Mutating a minibinder against a LacI-family regulator

The target is a LacI-family transcriptional regulator from Sphingomonadales, possibly a single domain of it: MAVATGRAPGDLAAVSIDDFQAAYEMTRHLITLGHSRIGFVKGNPNQTASGKRFEGYLAALSEANLPVLDELIAQGYFTYRSGLDAAEQILSLLDPPTAIFASNDDMAAATVAIAHRSGLDVPGDLTVCGFDDTSLATTIWPELTTIRQPISAMSRAAVEVLVRLLKGRRGAEMASEHLVLAHKLVRRQSDAAPRMRPRLGVR

The starting binder is an 84-residue miniprotein: SVTAEEVQANLEDFDEEYGDEVGDEFEDVDISNIEDMSLEELAEVLQELLGIVDEKAADGSFSDSLANAIRELIIMIYQFVMQQ

Predicted complex (target, then binder):
Amino acid sequence: MAVATGRAPGDLAAVSIDDFQAAYEMTRHLITLGHSRIGFVKGNPNQTASGKRFEGYLAALSEANLPVLDELIAQGYFTYRSGLDAAEQILSLLDPPTAIFASNDDMAAATVAIAHRSGLDVPGDLTVCGFDDTSLATTIWPELTTIRQPISAMSRAAVEVLVRLLKGRRGAEMASEHLVLAHKLVRRQSDAAPRMRPRLGVR
Amino acid sequence: SVTAEEVQANLEDFDEEYGDEVGDEFEDVDISNIEDMSLEELAEVLQELLGIVDEKAADGSFSDSLANAIRELIIMIYQFVMQQ
């Protein structure tokens, strides 16, 4: 006897950007600029977006035949403070990266702060990129290359679907859809090609 | 998929990071038993959270980081609810 009620895979009612694709595009941008040693600051492991962004970073490295180096990867938690710790870990290496992709703008801002404290020029000695395009991206110096995601529109869309569910059938149809909103890579002044030789501690 | 344990862990992380900044703005909002709330109750709570965060982000009372953290919680709770 067959059960009459099954659920198709992929009926999840998610509201997101394509976090994998966005992080892949950012990492590929850095590779195209000429970076091969690219640091990555992971976000909070309690959020699905953190894993998807990390997989995007890995996929871009793999496509370019670049090694995944554990020393270039640090755990953050989407907070400025966790970004300070992660950036210090990565930038303390004997052979530090020429670029760091932090999984959000708060951790990217922290990375810029650690770079400046260490006497590094951003972007001249170190490229730094973030994710979100918050007001931090235009209020820090240099202004931050990042991924714009429409978080406000996403939260509004989620509430709107839930309210429509209360009102009937159309809300139920929308709730079964995976809503993927657009992202955009926004270049500012925090990225550049790597220097041929680093200038550390000069003057 | 989003689990009740994942929602709880994110609420704890949020309170640790932003509890001082948010103060008692959400004192009247109770999502400690999200699994037991009706769809109508959840819709009202998420509408209220969205209204508060939009107002406080617009007038500068909340930092962009706090506002985005709340909006991400709204999306996560929505996802949890819709998967039930």

Structures and outcomes here are computed rather than measured, with each effect resting on how a prediction model rates the interface.

Q: What is the verdict on p.Ala43Val in the starting binder?

A: Neutral, as predicted by the model, so the starting design remains the baseline. Ala43, in the binder's second helix, rests against target Leu162 and Leu166. With valine, the binder sits differently and this position has no lasting contact. The branched side chain may fit poorly there, though the new placement fares about as well.

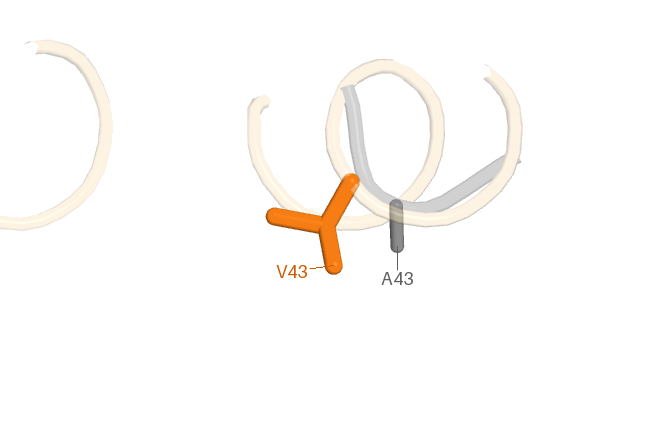
The p.Ala43Val site with the old binder laid onto the new pose; old side chains are gray, new ones orange, and target residues, when close enough to draw, blue. Throughout, dashed lines are the polar contacts of just the one model drawn; the text follows the consensus of the predictions, so the two can differ.

Q: Could you tell me whether p.Arg71Val/p.Gln79Lys is likely to hurt the interaction?

A: Yes, it is predicted to hurt badly, and the baseline stays. In the binder's third helix, Arg71 lies against target Ile151, Ser152 and Ser155, while Gln79 only grazes target Ala14. The variant cannot be placed reliably. Valine is probably too short to cover the same surface as arginine, but the lysine could share the blame.

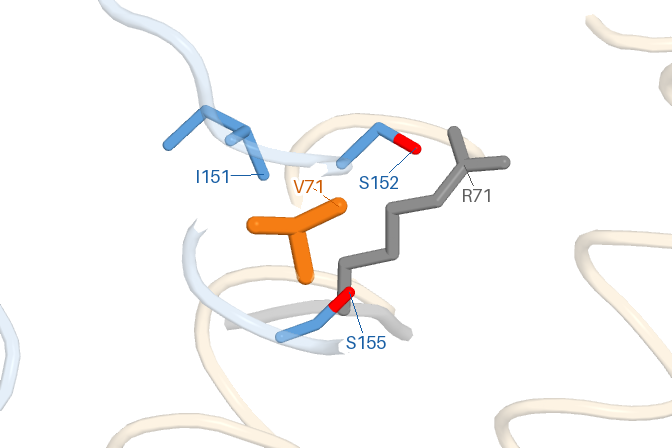
The p.Arg71Val mutation, laid onto the earlier pose, beside target Ile151, Ser152 and Ser155.

Q: Following p.Glu17Arg, how does the binder compare with the baseline?

A: It is predicted to bind comparably, and the mutation is not kept. Glu17, in the binder's first helix, leans on target Thr79, whereas arginine finds no steady partner. Losing that contact and reversing the charge change little, which suggests that neither matters much.

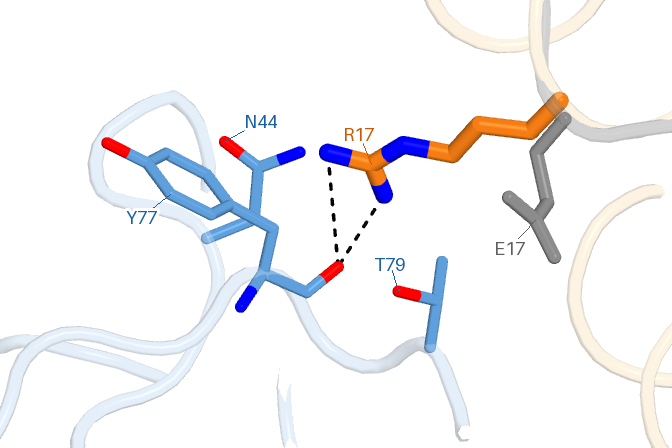
The p.Glu17Arg mutation with target Asn44, Tyr77 and Thr79.

Q: Suppose someone swaps in p.Glu6Arg/p.Asp54Gly. Would that be an upgrade?

A: No, it is a large predicted downgrade, and both mutations are dropped. Binder Glu6, in the first helix, skims target Asn46 and Gln47, and binder Asp54, in the second, skims target Ser152 and Arg156. Such faint contacts do not explain why the variant has no dependable placement. Glycine may destabilize the helix, or arginine may crowd the target loop.

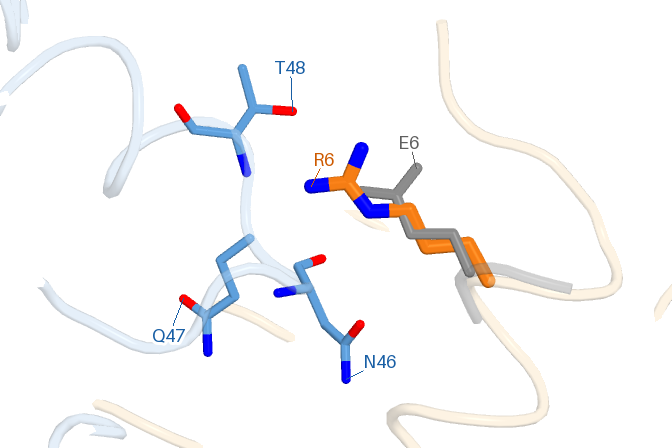
The p.Glu6Arg mutation, laid onto the earlier pose, with target Asn46, Gln47 and Thr48.

Q: Verdict on p.Tyr78Phe?

A: Beneficial in the prediction, and this variant becomes the baseline. Tyr78, in the binder's third helix, sits among target Ala13, Val15, Ala158 and Val161. Phenylalanine keeps those neighbors and adds target Ala14 and Leu162, while binder Asp64 gains packing against target Ser135. The side chains around the ring are nonpolar, so removing the hydroxyl probably spares the cost of burying a polar group while preserving the aromatic shape.

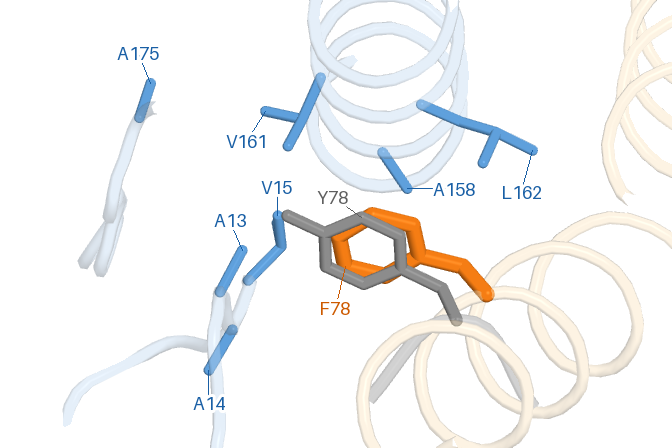
The p.Tyr78Phe mutation among target Ala13, Ala14, Val15, Ala158, Val161, Leu162 and Ala175.

Q: Could you let me know whether p.Glu40Leu/p.Met82Glu/p.Gln83Tyr is likely to hurt the interaction?

A: Yes, the model expects weaker binding, so the baseline holds. Binder Glu40 contacts target Leu166, binder Met82 contacts target Ala13 and Leu165, and binder Gln83 has no regular partner. In the variant, the binder shifts and none of the new side chains stays in contact. Putting a charge into methionine's greasy site is a plausible cause, although it is not tested alone.

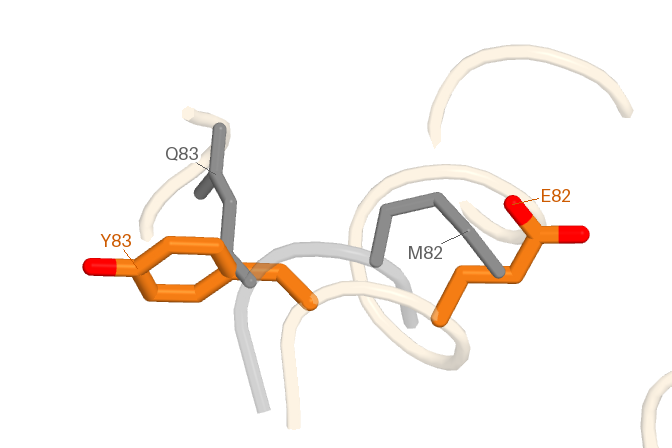
The p.Met82Glu/p.Gln83Tyr sites, with the old binder laid onto the new pose.

Q: Following p.Asn10Trp/p.Glu72Asn, how does binding compare with the baseline?

A: Predicted binding is comparable, and the baseline is unchanged. Binder Asn10, in the first helix, has no steady contact in the baseline, while tryptophan reaches target Gln47. In the third helix, Asn72 keeps the glutamate's contact with target Ile151 and removes a negative charge near target Asp132. Both changes look chemically sensible, but binder Asp64 loses its packing against target Ser135, which might offset them.

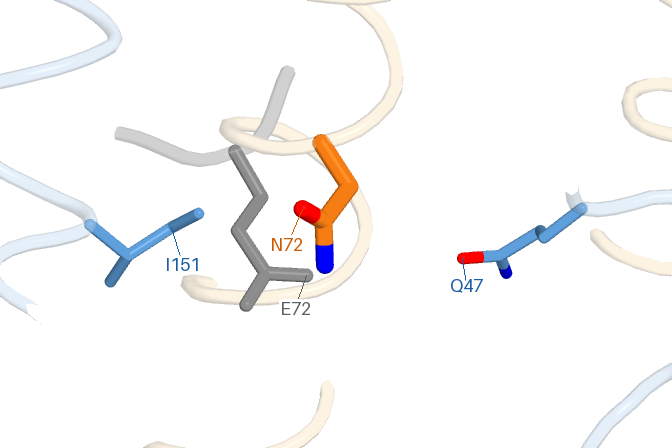
The p.Glu72Asn mutation with target Gln47 and Ile151.

Q: Suppose someone introduces p.Glu40Arg/p.Leu50Tyr/p.Ile74Gln. Is that an upgrade?

A: No, it is a steep downgrade in predicted binding and is discarded. In the baseline, binder Glu40 meets target Leu166, binder Leu50 lies across target Ser155, Arg156 and Val159, and binder Ile74 also meets Ser155. The variant has no trustworthy placement from which to read new contacts. A bulky ring and a polar amide may disrupt the close packing around Ser155, but their effects cannot be separated from the arginine's.

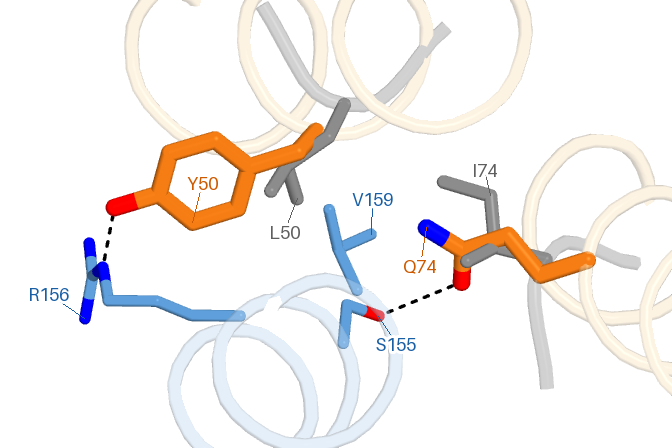
The p.Leu50Tyr/p.Ile74Gln mutations with target Ser155, Arg156 and Val159.

Q: Verdict on p.Phe78Met/p.Val81Glu?

A: Detrimental, according to the model, and neither is kept. The binder moves, and its Met78 holds none of the contacts that phenylalanine makes in the nonpolar pocket. Binder Val81 only brushes target Leu162, while Glu81 ends up against target Ser155. Losing the ring, adding a charge beside a hydrophobic surface, or both could drive the move.

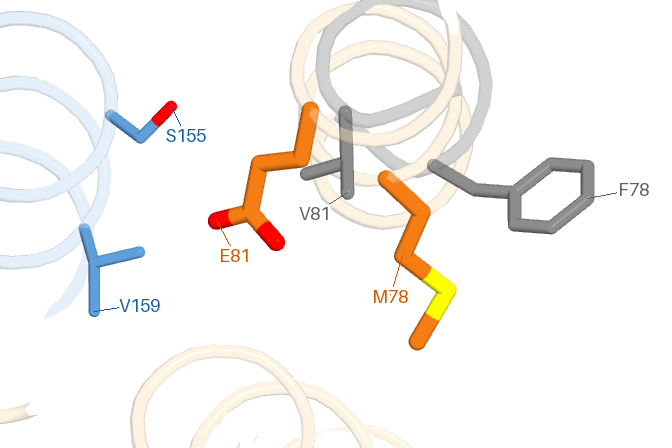
The p.Phe78Met/p.Val81Glu mutations with target Ser155 and Val159, the old binder laid onto the new pose.

Q: Would you mind telling me whether p.Gln8Lys/p.Leu66Ile/p.Ala67Leu is likely to hurt the interaction?

A: No, the predicted interaction stays about the same, and the baseline is retained. None of these binder positions has a lasting target contact before or after. Elsewhere, binder Leu50 and Asp64 lose packing against target Ser155 and Ser135, respectively, while binder Glu72 no longer sits near the like charge of target Asp132. These indirect changes may cancel.

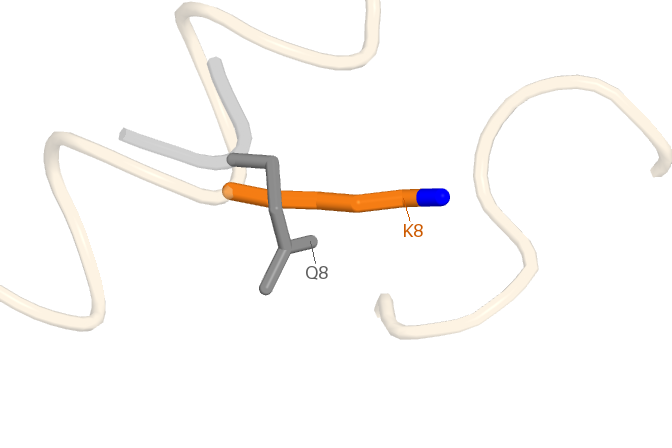
The p.Gln8Lys site, with the old binder laid onto the new pose.

Q: Following p.Glu6Asn/p.Asn10Trp/p.Glu72Asn, how does the binder compare with the baseline?

A: It is predicted to bind better, and all three mutations join Phe78 in the new baseline. Where binder Glu6 hardly reaches target Asn46, Asn6 settles against it and forms a hydrogen bond. Binder Trp10 and Asn72 again meet target Gln47 and Ile151, respectively. That pair is neutral on the same baseline, so p.Glu6Asn makes the difference, at least in their company. A short amide that can both donate and accept hydrogen bonds seems well matched to this polar loop.

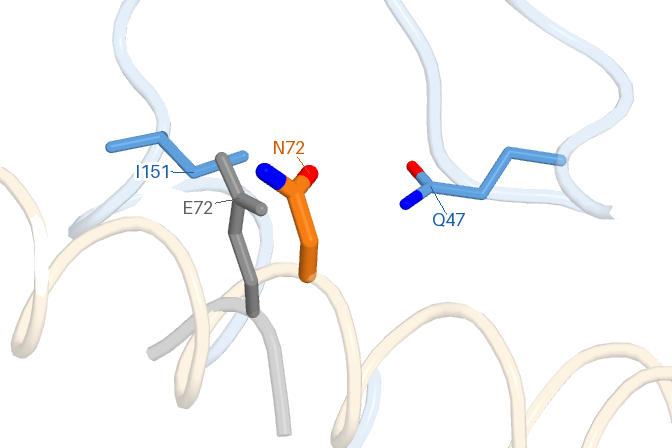
The p.Glu72Asn site in this variant, with target Gln47 and Ile151.

Q: Suppose someone swaps in p.Leu42Ile/p.Asp64Glu/p.Asn68Arg. Would binding improve?

A: No, the prediction is a downgrade, and the variant is set aside. Binder Ile42 gains a glancing contact with target Leu162. Binder Glu64 keeps the aspartate's hydrogen bonds to target Ser135 and adds packing against target Thr134. Binder Arg68 also meets Thr134, and turns the asparagine's hydrogen bond with target Asp132 into a salt bridge.

Elsewhere, binder Ser65 loses its hydrogen bond to target Asp106, and binder Arg71 gains one to target Ser155 but comes near the positive charge of target Arg156. The longer side chains may disturb their surroundings enough to outweigh their new contacts.

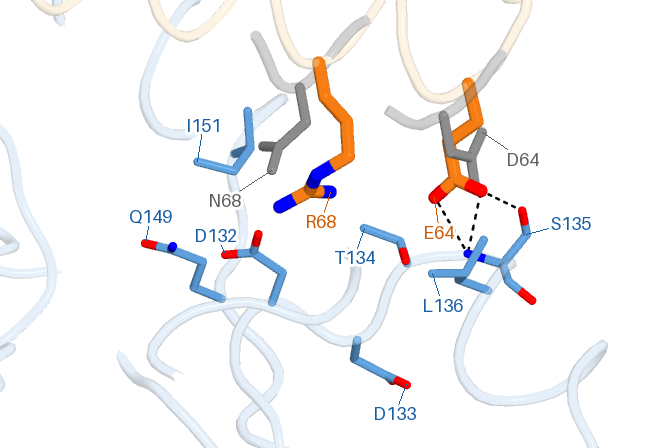
The p.Asp64Glu/p.Asn68Arg mutations with target residues including Asp132, Thr134, Ser135 and Ile151.

Q: Verdict on p.Asp15Glu/p.Asp54Glu?

A: Neutral in the model, so the baseline stands. Binder position 15 has no stable target contact with either residue. Binder Asp54 only skirts target Ser152 and Arg156, while the longer glutamate lies against Arg156 and forms a salt bridge. That attractive pairing brings no evident gain in this variant.

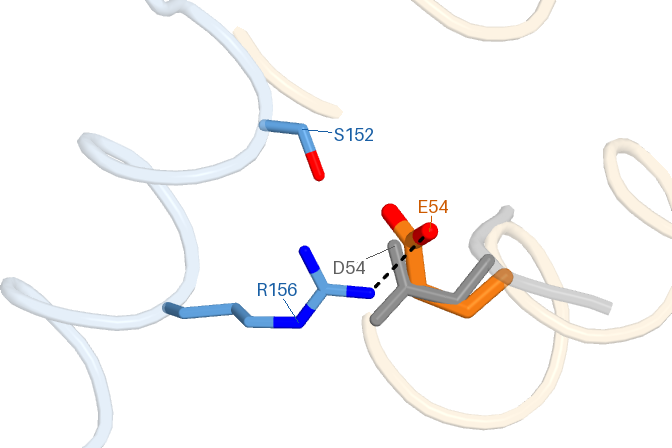
The p.Asp54Glu mutation with target Ser152 and Arg156.

Q: Could you say whether p.Gln84Arg is likely to hurt the interaction?

A: No, it is expected to stay much the same, and the mutation is not adopted. Gln84, the binder's last residue, lightly touches target Ala4, and arginine makes no lasting contact. This chain end probably contributes little either way.

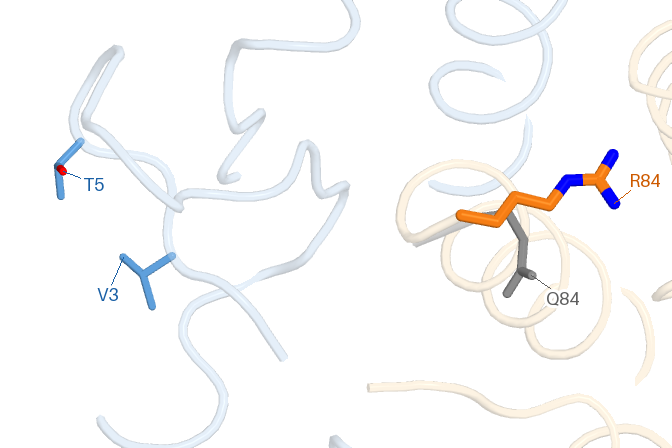
The p.Gln84Arg mutation with target Val3 and Thr5.

Q: Following p.Asp54Glu/p.Phe80Tyr, how does the binder compare with the baseline?

A: Its predicted binding is better, and both mutations enter the baseline. Binder Glu54 again replaces a marginal contact with packing and a salt bridge to target Arg156. Position 80, in the binder's third helix, has no steady target contact with either ring. Binder Asp64 and Met82 lose packing against target Ser135 and Ala175, respectively.

Because the same salt bridge appears in the neutral p.Asp15Glu/p.Asp54Glu variant, the contacts alone do not explain the gain. Tyr80 may help indirectly, or Glu15 may mask a benefit of Glu54.

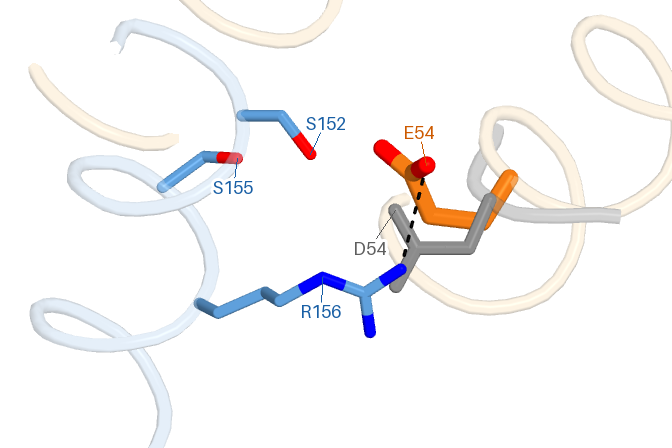
The p.Asp54Glu mutation with target Ser152, Ser155 and Arg156.

Q: Suppose someone swaps in p.Glu40Tyr. Would that be an upgrade?

A: No, it is a predicted downgrade, so glutamate stays. Glu40, in the binder's second helix, now scarcely reaches target Leu166. Tyrosine makes fuller contact with that leucine, but binder Glu54 loses its packing against target Arg156. A large ring at one end of the helix may compromise the fit at the other.

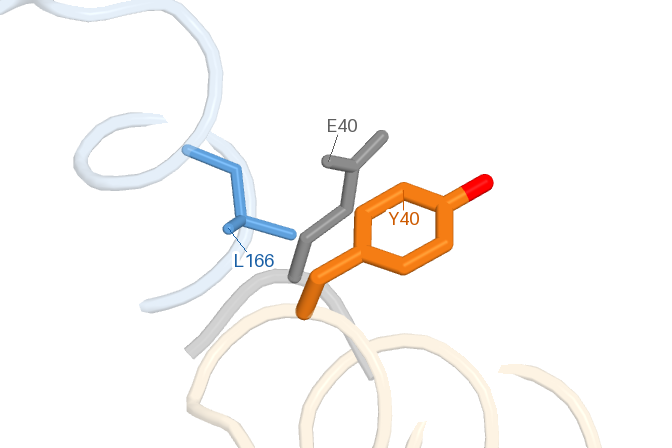
The p.Glu40Tyr mutation with target Leu166.

Q: Verdict on p.Ile75Lys?

A: Detrimental to predicted binding, and isoleucine is retained. Ile75, in the binder's third helix, sits against target Met154 and Ser155, while lysine keeps only Met154. Binder Leu50 also loses target Ser155, and binder Asn72 loses target Ile151. A flexible, charged side chain probably fits poorly in this central patch and loosens the packing around it.

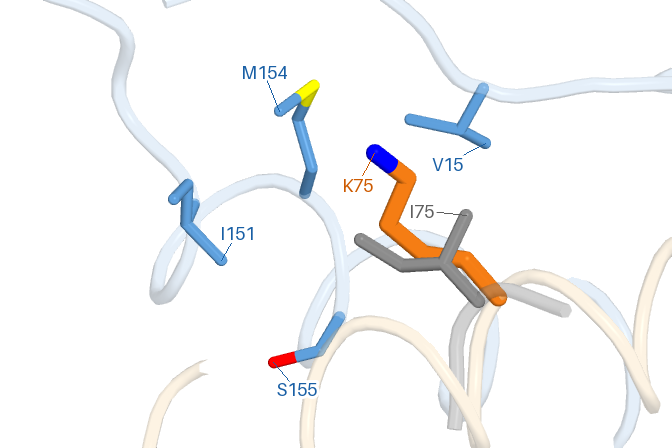
The p.Ile75Lys mutation with target Val15, Ile151, Met154 and Ser155.

The best design overall carries p.Glu6Asn/p.Asn10Trp/p.Asp54Glu/p.Glu72Asn/p.Tyr78Phe/p.Phe80Tyr. It is predicted to bind far better than the start, and its interface is modelled with confidence.

Its sequence is: SVTAENVQAWLEDFDEEYGDEVGDEFEDVDISNIEDMSLEELAEVLQELLGIVEEKAADGSFSDSLANAIRNLIIMIFQYVMQQ

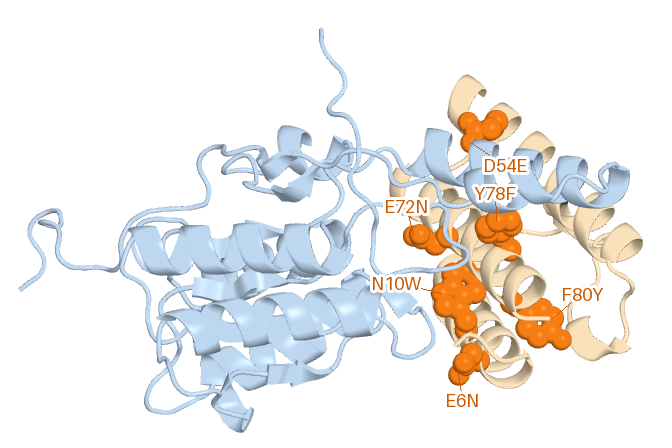
The whole final complex, with the target pale blue, the binder pale orange and the side chains that differ from the start as orange spheres.

Against this target, the predictions favor nonpolar packing along the target helix running from Ile151 to Leu166. The clearest preference is for phenylalanine over tyrosine at binder position 78, among target Val15, Ala158, Val161 and Leu162, and for isoleucine over lysine at binder position 75. Binder Leu39, Ala43, Leu46, Leu50, Ile74, Met82 and the long side chain of Arg71 extend that surface, though their individual contributions are less certain.

Around it, the favored design uses matched polar groups. Binder Asn6, Asp13 and Gln79 form hydrogen bonds with target Asn46, Asn44 and Thr48, respectively, with binder Trp10 packed alongside. The short binder residues Asp64 and Ser65 bond to target Ser135 and Asp106. Binder Glu54 pairs with target Arg156, and binder Asn72 avoids a like charge near target Asp132, although neither is shown to help alone.

The predictions disfavor lysine at binder position 75 and tyrosine at 40. More tentatively, the combined mutations warn against acids at 81 or 82, glycine at 54, a short side chain at 71, bulkier or more polar residues at 50 and 74, and longer ones at 64 and 68. An added contact, even a salt bridge, does not by itself ensure better predicted binding.